Student: A tyrosine sits on a helix of our target, Acinetobacter ferric uptake regulation protein, with arginines nearby. The target sequence is: MESNNLEEVVLNILKKAKMRATLPRIHVVQTLIEADKEITAYEIERKVAQKNSKNVYISTIYSSLRALEMAGVIQRFKIGDQQAYYSIKKQNGSIRLYCEECEKTYLLDNDNIEKDILDISKTRNISIKSFSVFIQIKCEECMEKKQN

The starting design, a 94-residue minibinder, is: NERLEEELASLIEQKEELRFVVAEMLDDNSHLSPRKRRRKARQILEQQREQFEEQYEELEEELRRAGRRRRLRRAEEVKEEFEEEIEEIEEEYQ

A model of the two together, with the target as the first chain:
């Protein structure tokens, strides 16, 4: 009963954040946990609709995301005019690559960069709560298309 | 009961967050021409109105059945405020 176990995890997350556990909020948090990456509101809506027979308005997704962000359950990432991306809020932080040409994002799993960022606290007598790093790139796919 | 209070709180949240939700949804569609942007805004507002009205009608019926007059008046106030906000936003995207 993994879906039932995940629902219990989500309910505990919302309870600790002192939020009402509305169905949209539960579905959004479940979706973000299962995605295990940053996704857009439209991607969340699509995934929620695939799992449920009830019609879910995209505006309900946006309302839930705002409430969850304000309560610190999720993080929102936005670069300029691009669509906003959402993920479960991480204690350490994230490093993402963003391709301006195709608008795709990629998580960079680099322990050395993360350690260097967190080590700032060792030399400055500060406590780092979280961080987000965005690196603008031209991705491999776009580099290949340009050659054609 | 506690469920009815939660349903009322949900309507209040929809009203209070309406302007942000519309703005955020339009920002996620920043490539649209001014004409398409106005059309998209109207679509978003109609969806918000439909969702609010559906939830409001269920809550109104339950509050009347439960004899909760004070809460019914509050729900009616929230509906009026929501419709006013919808109209204000519609004018901005004329």
């Amino acid at each position: 009963m993994e879906s039932n176990n995940l629902e219990e995890v989500v309910l505990n997350i919302l309870k600790k954040a002192k939020m009402r556990a509305t169905l949209p909020r539960i579905h959004v948090v479940q979706t973000l946990i299962e995605a295990d990456k940053e996704i857009t509101a439209y991607e969340i809506e699509r995934k929620v609709a695939q799992k449920n027979s009830k019609n879910v308005y995209i505006s309900t997704i946006y309302s839930s995301l705002r409430a969850l962000e304000m309560a610190g359950v999720i993080q929102r990432f936005k670069i300029g005019d691009q669509q906003a991306y959402y993920s479960i809020k991480k204690q350490n932080g994230s490093i993402r690559l963003y391709c301006e040409e195709c608008e795709k994002t990629y998580l960079l799993d680099n322990d050395n960069i993360e350690k260097d960022i967190l080590d700032i606290s060792k030399t400055r007598n500060i406590s780092i709560k979280s961080f987000s790093v965005f690196i603008q790139i031209k991705c491999e796919e776009c580099m290949e298309k340009k050659q054609n | 009961n506690e469920r009815l209070e939660e349903e009322l709180a949900s309507l209040i949240e929809q009203k209070e967050e309406l302007r942000f939700v519309v703005a955020e949804m339009l920002d996620d569609n920043s490539h649209l021409s001014p004409r398409k942007r106005r059309r998209k805004a109207r679509q978003i507002l109609e969806q918000q109105r439909e969702q609010f009205e559906e939830q409001y009608e269920e809550l109104e019926e339950e509050l009347r059945r439960a004899g909760r007059r004070r809460r019914l008046r509050r729900a009616e106030e929230v509906k009026e405020e929501f419709e006013e906000e919808i109209e204000e936003i519609e004018e901005e995207y004329q």

Tutor: All structures and changes in binding here are computed, not measured. Each candidate carries substitutions in the binder and is compared with the reference, the best design so far.

Student: Do lysines in place of Glu17 and Gln47 improve recognition?

Tutor: No, predicted recognition worsens. Glu17, on the binder's first helix, forms a salt bridge with target Arg66, which lysine would probably repel. Gln47, on the second helix, only grazes the target. The candidate cannot be placed reliably, so its contacts are unknown.

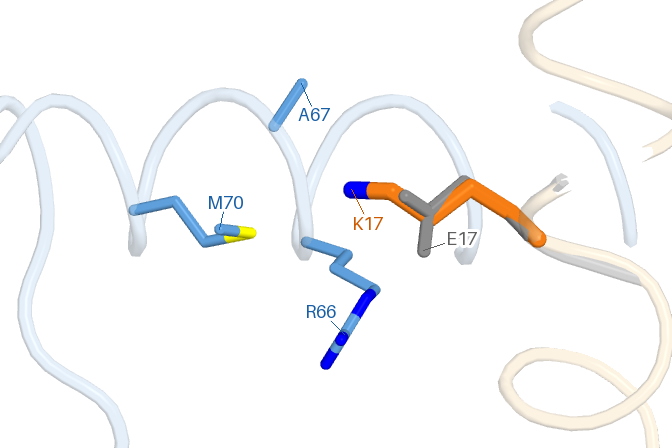
Lysine in place of Glu17, overlaid on the reference pose near Arg66 and Met70, with the old side chain gray, the new orange and target residues blue. Throughout, dashed lines are the polar contacts of just the one model drawn; the discussion ignores those that don't recur across predictions.

Student: Is the candidate with phenylalanine in place of Met25 and tyrosine in place of Gln48 a stronger binder?

Tutor: Yes, it is predicted to be stronger and becomes the reference. Phe25 keeps methionine's contacts with target Ile58 and Tyr62, though not Ser59. Tyr48 rests against Ser59, where glutamine made a hydrogen bond. Rings plausibly cover this partly nonpolar patch well, but neither substitution can take sole credit.

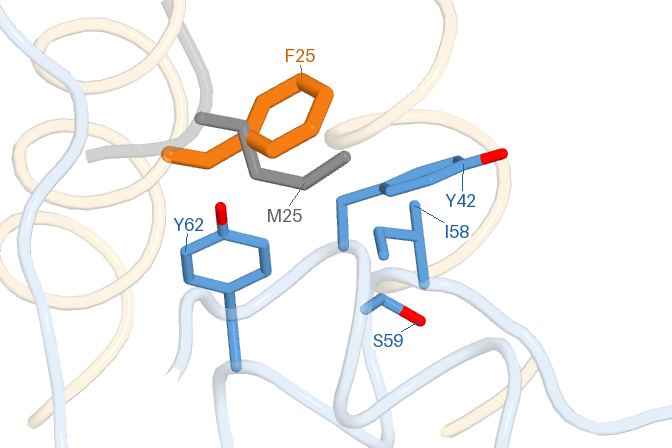
Phenylalanine in place of Met25, near target Ile58, Ser59 and Tyr62.

Student: Say we put alanine in place of Ile44 and phenylalanine in place of Tyr48. Gain, loss or no real change?

Tutor: A large predicted loss, with no dependable pose. Ile44 lies against target Ile58 and Ser59, and alanine is probably too short to do so. Position 48 also loses its hydroxyl, so either change could matter.

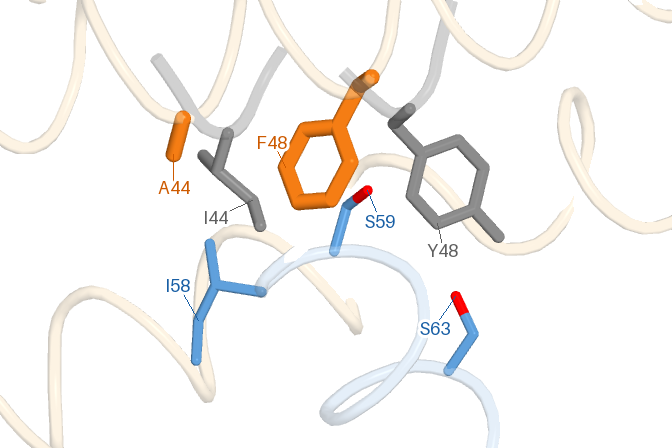
Alanine in place of Ile44 and phenylalanine in place of Tyr48, near target Ile58, Ser59 and Ser63.

Student: Assess methionine in place of Phe25 with glycine in place of His31.

Tutor: It is expected to lose much affinity. Methionine touches target Ser59 and Tyr62 but lets go of Ile58, as does the binder's Ile44. That suggests the ring matters. Loop position 31 has no lasting contact either way, though glycine could loosen the loop.

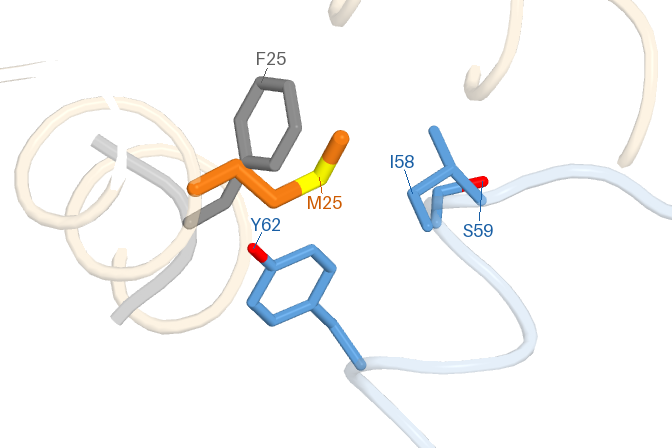
Methionine in place of Phe25, near target Ile58, Ser59 and Tyr62.

Student: With leucine in place of Phe20 and isoleucine in place of Tyr48, does the binder retain less affinity?

Tutor: Yes, less is predicted. The new side chains still meet target Arg66 and Ser59, respectively, but the binder's Val21 loses touch with Tyr62 and Arg66. The fit may be looser, though the contacts do not single out a cause.

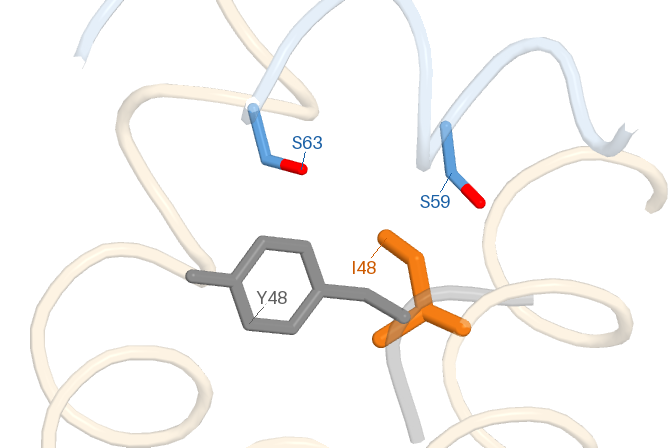
Isoleucine in place of Tyr48, near target Ser59 and Ser63.

Student: Do alanine in place of Glu13 and lysine in place of Glu17 improve recognition?

Tutor: No, modelled recognition is far worse, and the pose is uncertain. Glu13 merely brushes target Arg25 and Ala67, whereas Glu17 pairs with Arg66 and touches Met70. Both candidates with Lys17 fall behind, which points to charge repulsion without isolating it.

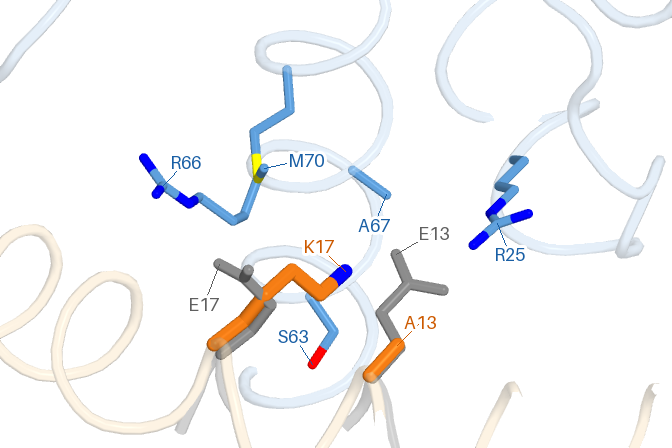
Alanine in place of Glu13 and lysine in place of Glu17, overlaid on the reference pose near target Arg25 and Arg66.

Student: Do lysine in place of Asp27 and asparagine in place of Asp28 make a stronger binder?

Tutor: No, a much weaker one is predicted, with no trustworthy placement. Both aspartates, late in the first helix, form salt bridges with target Arg76. Asp27 also pairs with Lys78, and Asp28 hydrogen-bonds to Tyr62. Reversing one charge and erasing the other probably suits this basic patch poorly.

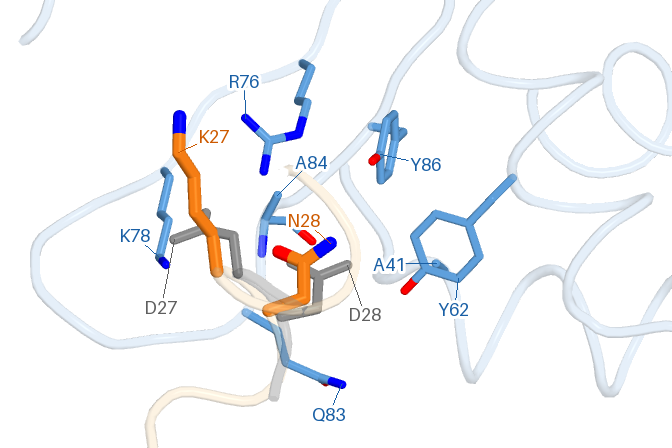
Lysine in place of Asp27 and asparagine in place of Asp28, overlaid on the reference pose near target Tyr62, Arg76 and Lys78.

Student: Say we put tryptophan in place of Phe25 and asparagine in place of Tyr48. What happens to binding?

Tutor: A large computed loss, without a reliable pose. Tryptophan may be too bulky where phenylalanine meets target Ile58 and Tyr62, or asparagine may cover Ser59 less well than tyrosine.

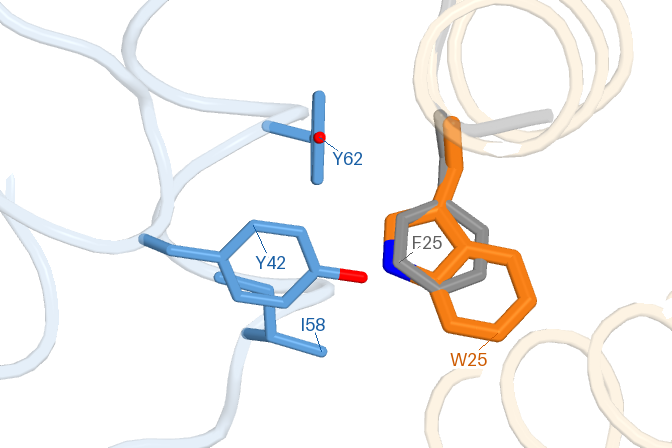
Tryptophan in place of Phe25, near target Tyr42, Ile58 and Tyr62.

Student: Is methionine in place of Glu6, with arginine in place of Glu24, likely to gain or lose affinity?

Tutor: It is predicted to gain, and both substitutions enter the reference. Glu24 pairs with target Arg66 but sits near the like-charged Glu69. Arginine instead pairs with Glu69 and lies along Tyr62 and Arg76, apparently tolerating the latter's positive charge. Met6 settles against target Arg20, which glutamate hardly reaches, and may also contribute.

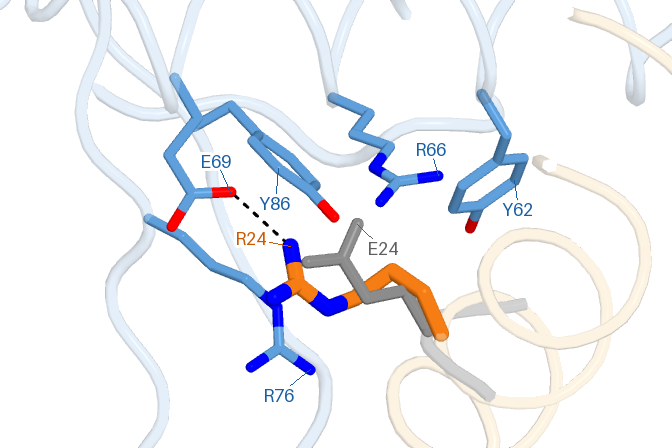
Arginine in place of Glu24, near target Tyr62, Arg66, Glu69 and Arg76.

Student: With aspartate in place of Phe20 and arginine in place of His31, is less affinity retained?

Tutor: No, it is expected to hold more and becomes the reference. Asp20 forms a salt bridge with target Arg66, which phenylalanine only leans on. Arg31 gives up histidine's backbone hydrogen bond to target Asp81 and its contact with Gln83, but rests on Asp81 and pairs with Glu103. Either new charge pair could explain the gain.

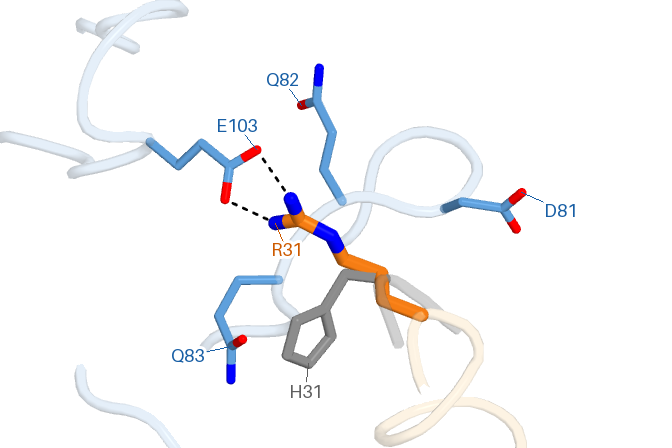
Arginine in place of His31, near target Asp81, Gln83 and Glu103.

Student: Do glutamate in place of Arg3 and phenylalanine in place of Ile44 improve recognition?

Tutor: No, predicted recognition is about the same, so the reference stands. Position 3 makes no steady contact. Phe44 adds target Tyr62 to isoleucine's partners, Ile58 and Ser59, but Asp27 loses its salt bridge to target Lys78, perhaps offsetting that.

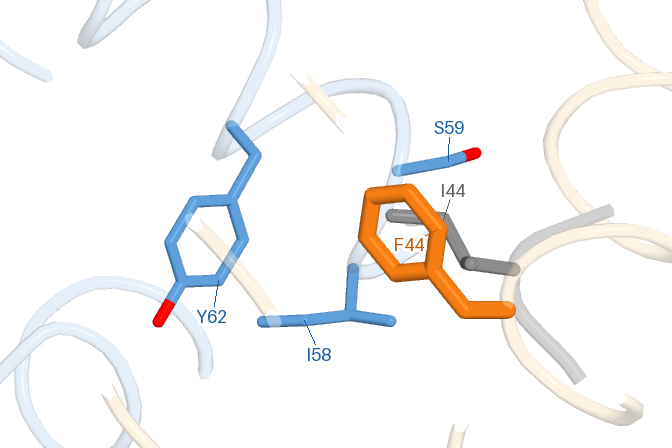
Phenylalanine in place of Ile44, near target Ile58, Ser59 and Tyr62.

Student: Do asparagine in place of Asp28 and alanine in place of Ser30 strengthen binding?

Tutor: No, modelled binding is far weaker. Asn28 keeps hydrogen bonds to target Tyr62 and Tyr86, but the salt bridge to Arg76 becomes a hydrogen bond. Ala30 loses serine's hydrogen bond to target Lys78. The charge at 28 probably matters, though that loop bond may too.

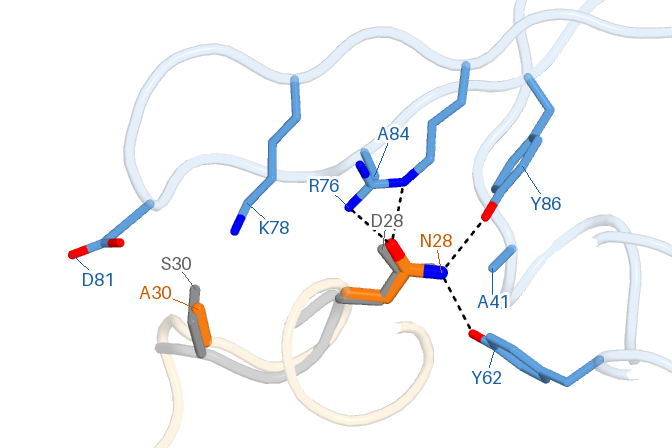
Asparagine in place of Asp28 and alanine in place of Ser30, near target Tyr62, Arg76, Lys78 and Tyr86.

Student: Say we put tryptophan in place of Asp28 and glutamine in place of Glu50. Gain, loss or neither?

Tutor: A large predicted loss, with the pose in doubt. Tryptophan brings bulk and no charge to aspartate's place among target Tyr62, Arg76 and Tyr86. Glu50 hydrogen-bonds to target Tyr57, which glutamine could in principle also do, so I suspect position 28.

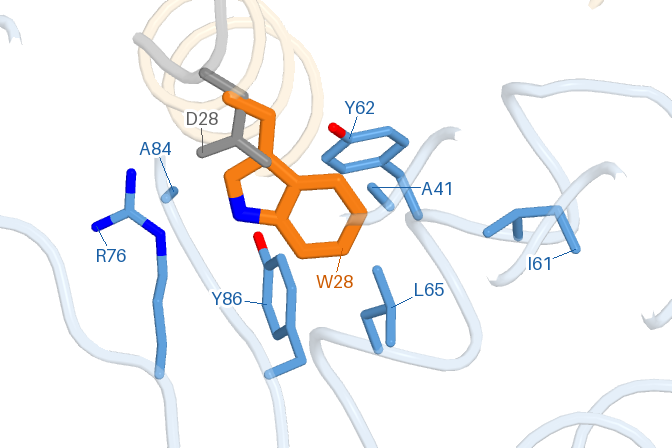
Tryptophan in place of Asp28, overlaid on the reference pose near target Tyr62, Arg76 and Tyr86.

Student: Assess methionine in place of Glu7 with phenylalanine in place of Ile44.

Tutor: Predicted affinity roughly holds, and the reference stays. Position 7 has no lasting contact. Phe44 again reaches target Tyr62, but Phe25 loses target Ile58, and the binder's salt bridges to Lys78 and Glu103 disappear. The larger ring seems to trade one contact for another.

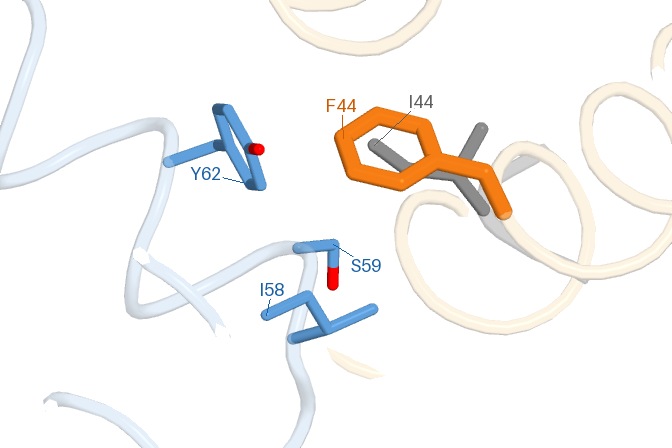
Phenylalanine in place of Ile44, beside target Ile58, Ser59 and Tyr62.

Student: With tyrosine in place of Asp27 and serine in place of Gln47, is less affinity retained?

Tutor: Yes, less is expected. Tyr27 lies against target Arg76 and Lys78 and bonds to the latter through the backbone, but aspartate's salt bridges are gone. Ser47 keeps glutamine's bonds to the target backbone at Ile58 and Ser59 and bonds further to Ser59, yet loses Tyr57. The added bonds apparently do not compensate.

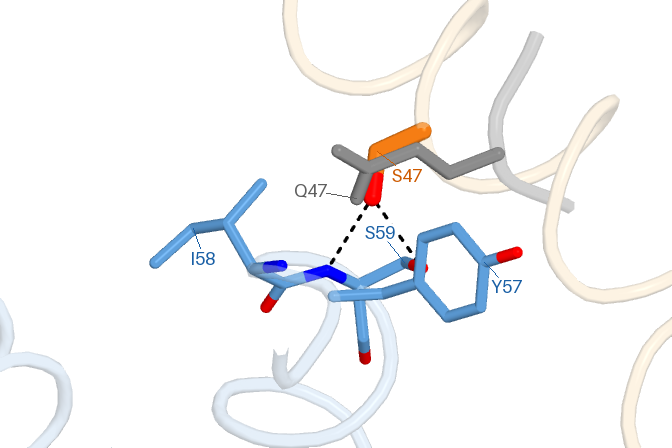
Serine in place of Gln47, near target Tyr57, Ile58 and Ser59.

Student: Which design is best overall?

Tutor: The one carrying Met6, Asp20, Arg24, Phe25, Arg31 and Tyr48. It is predicted to bind far better than the start, with a confidently modelled interface: NERLEMELASLIEQKEELRDVVARFLDDNSRLSPRKRRRKARQILEQYREQFEEQYEELEEELRRAGRRRRLRRAEEVKEEFEEEIEEIEEEYQ

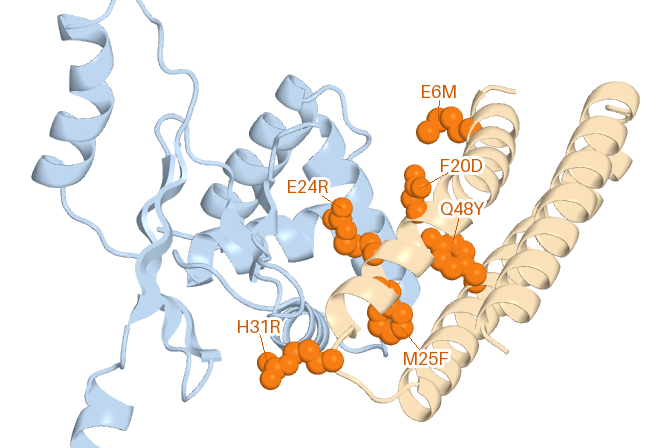
The final complex, with the target pale blue, the binder pale orange and side chains that differ from the start as orange spheres.

Student: What does this target want from a binder?

Tutor: The predictions favor nonpolar packing flanked by matched charges, although paired substitutions leave individual roles inferred. Against target Ile58, Ser59 and Tyr62, they favor Phe25, Tyr48 and a substantial side chain at 44, either isoleucine or phenylalanine. Met6 adds packing against target Arg20.

They favor acids at binder positions 17 and 20 near Arg66, at 27 facing Arg76 and Lys78, and at 28 among Tyr62, Arg76 and Tyr86. Arginines at 24 and 31 suit target Glu69 and Glu103, while Ser30, Gln47 and Glu50 supply hydrogen bonds.

They argue against lysine at 17, removing the charge at 27 or 28, shrinking 44 to alanine, and replacing either Phe25 or Tyr48.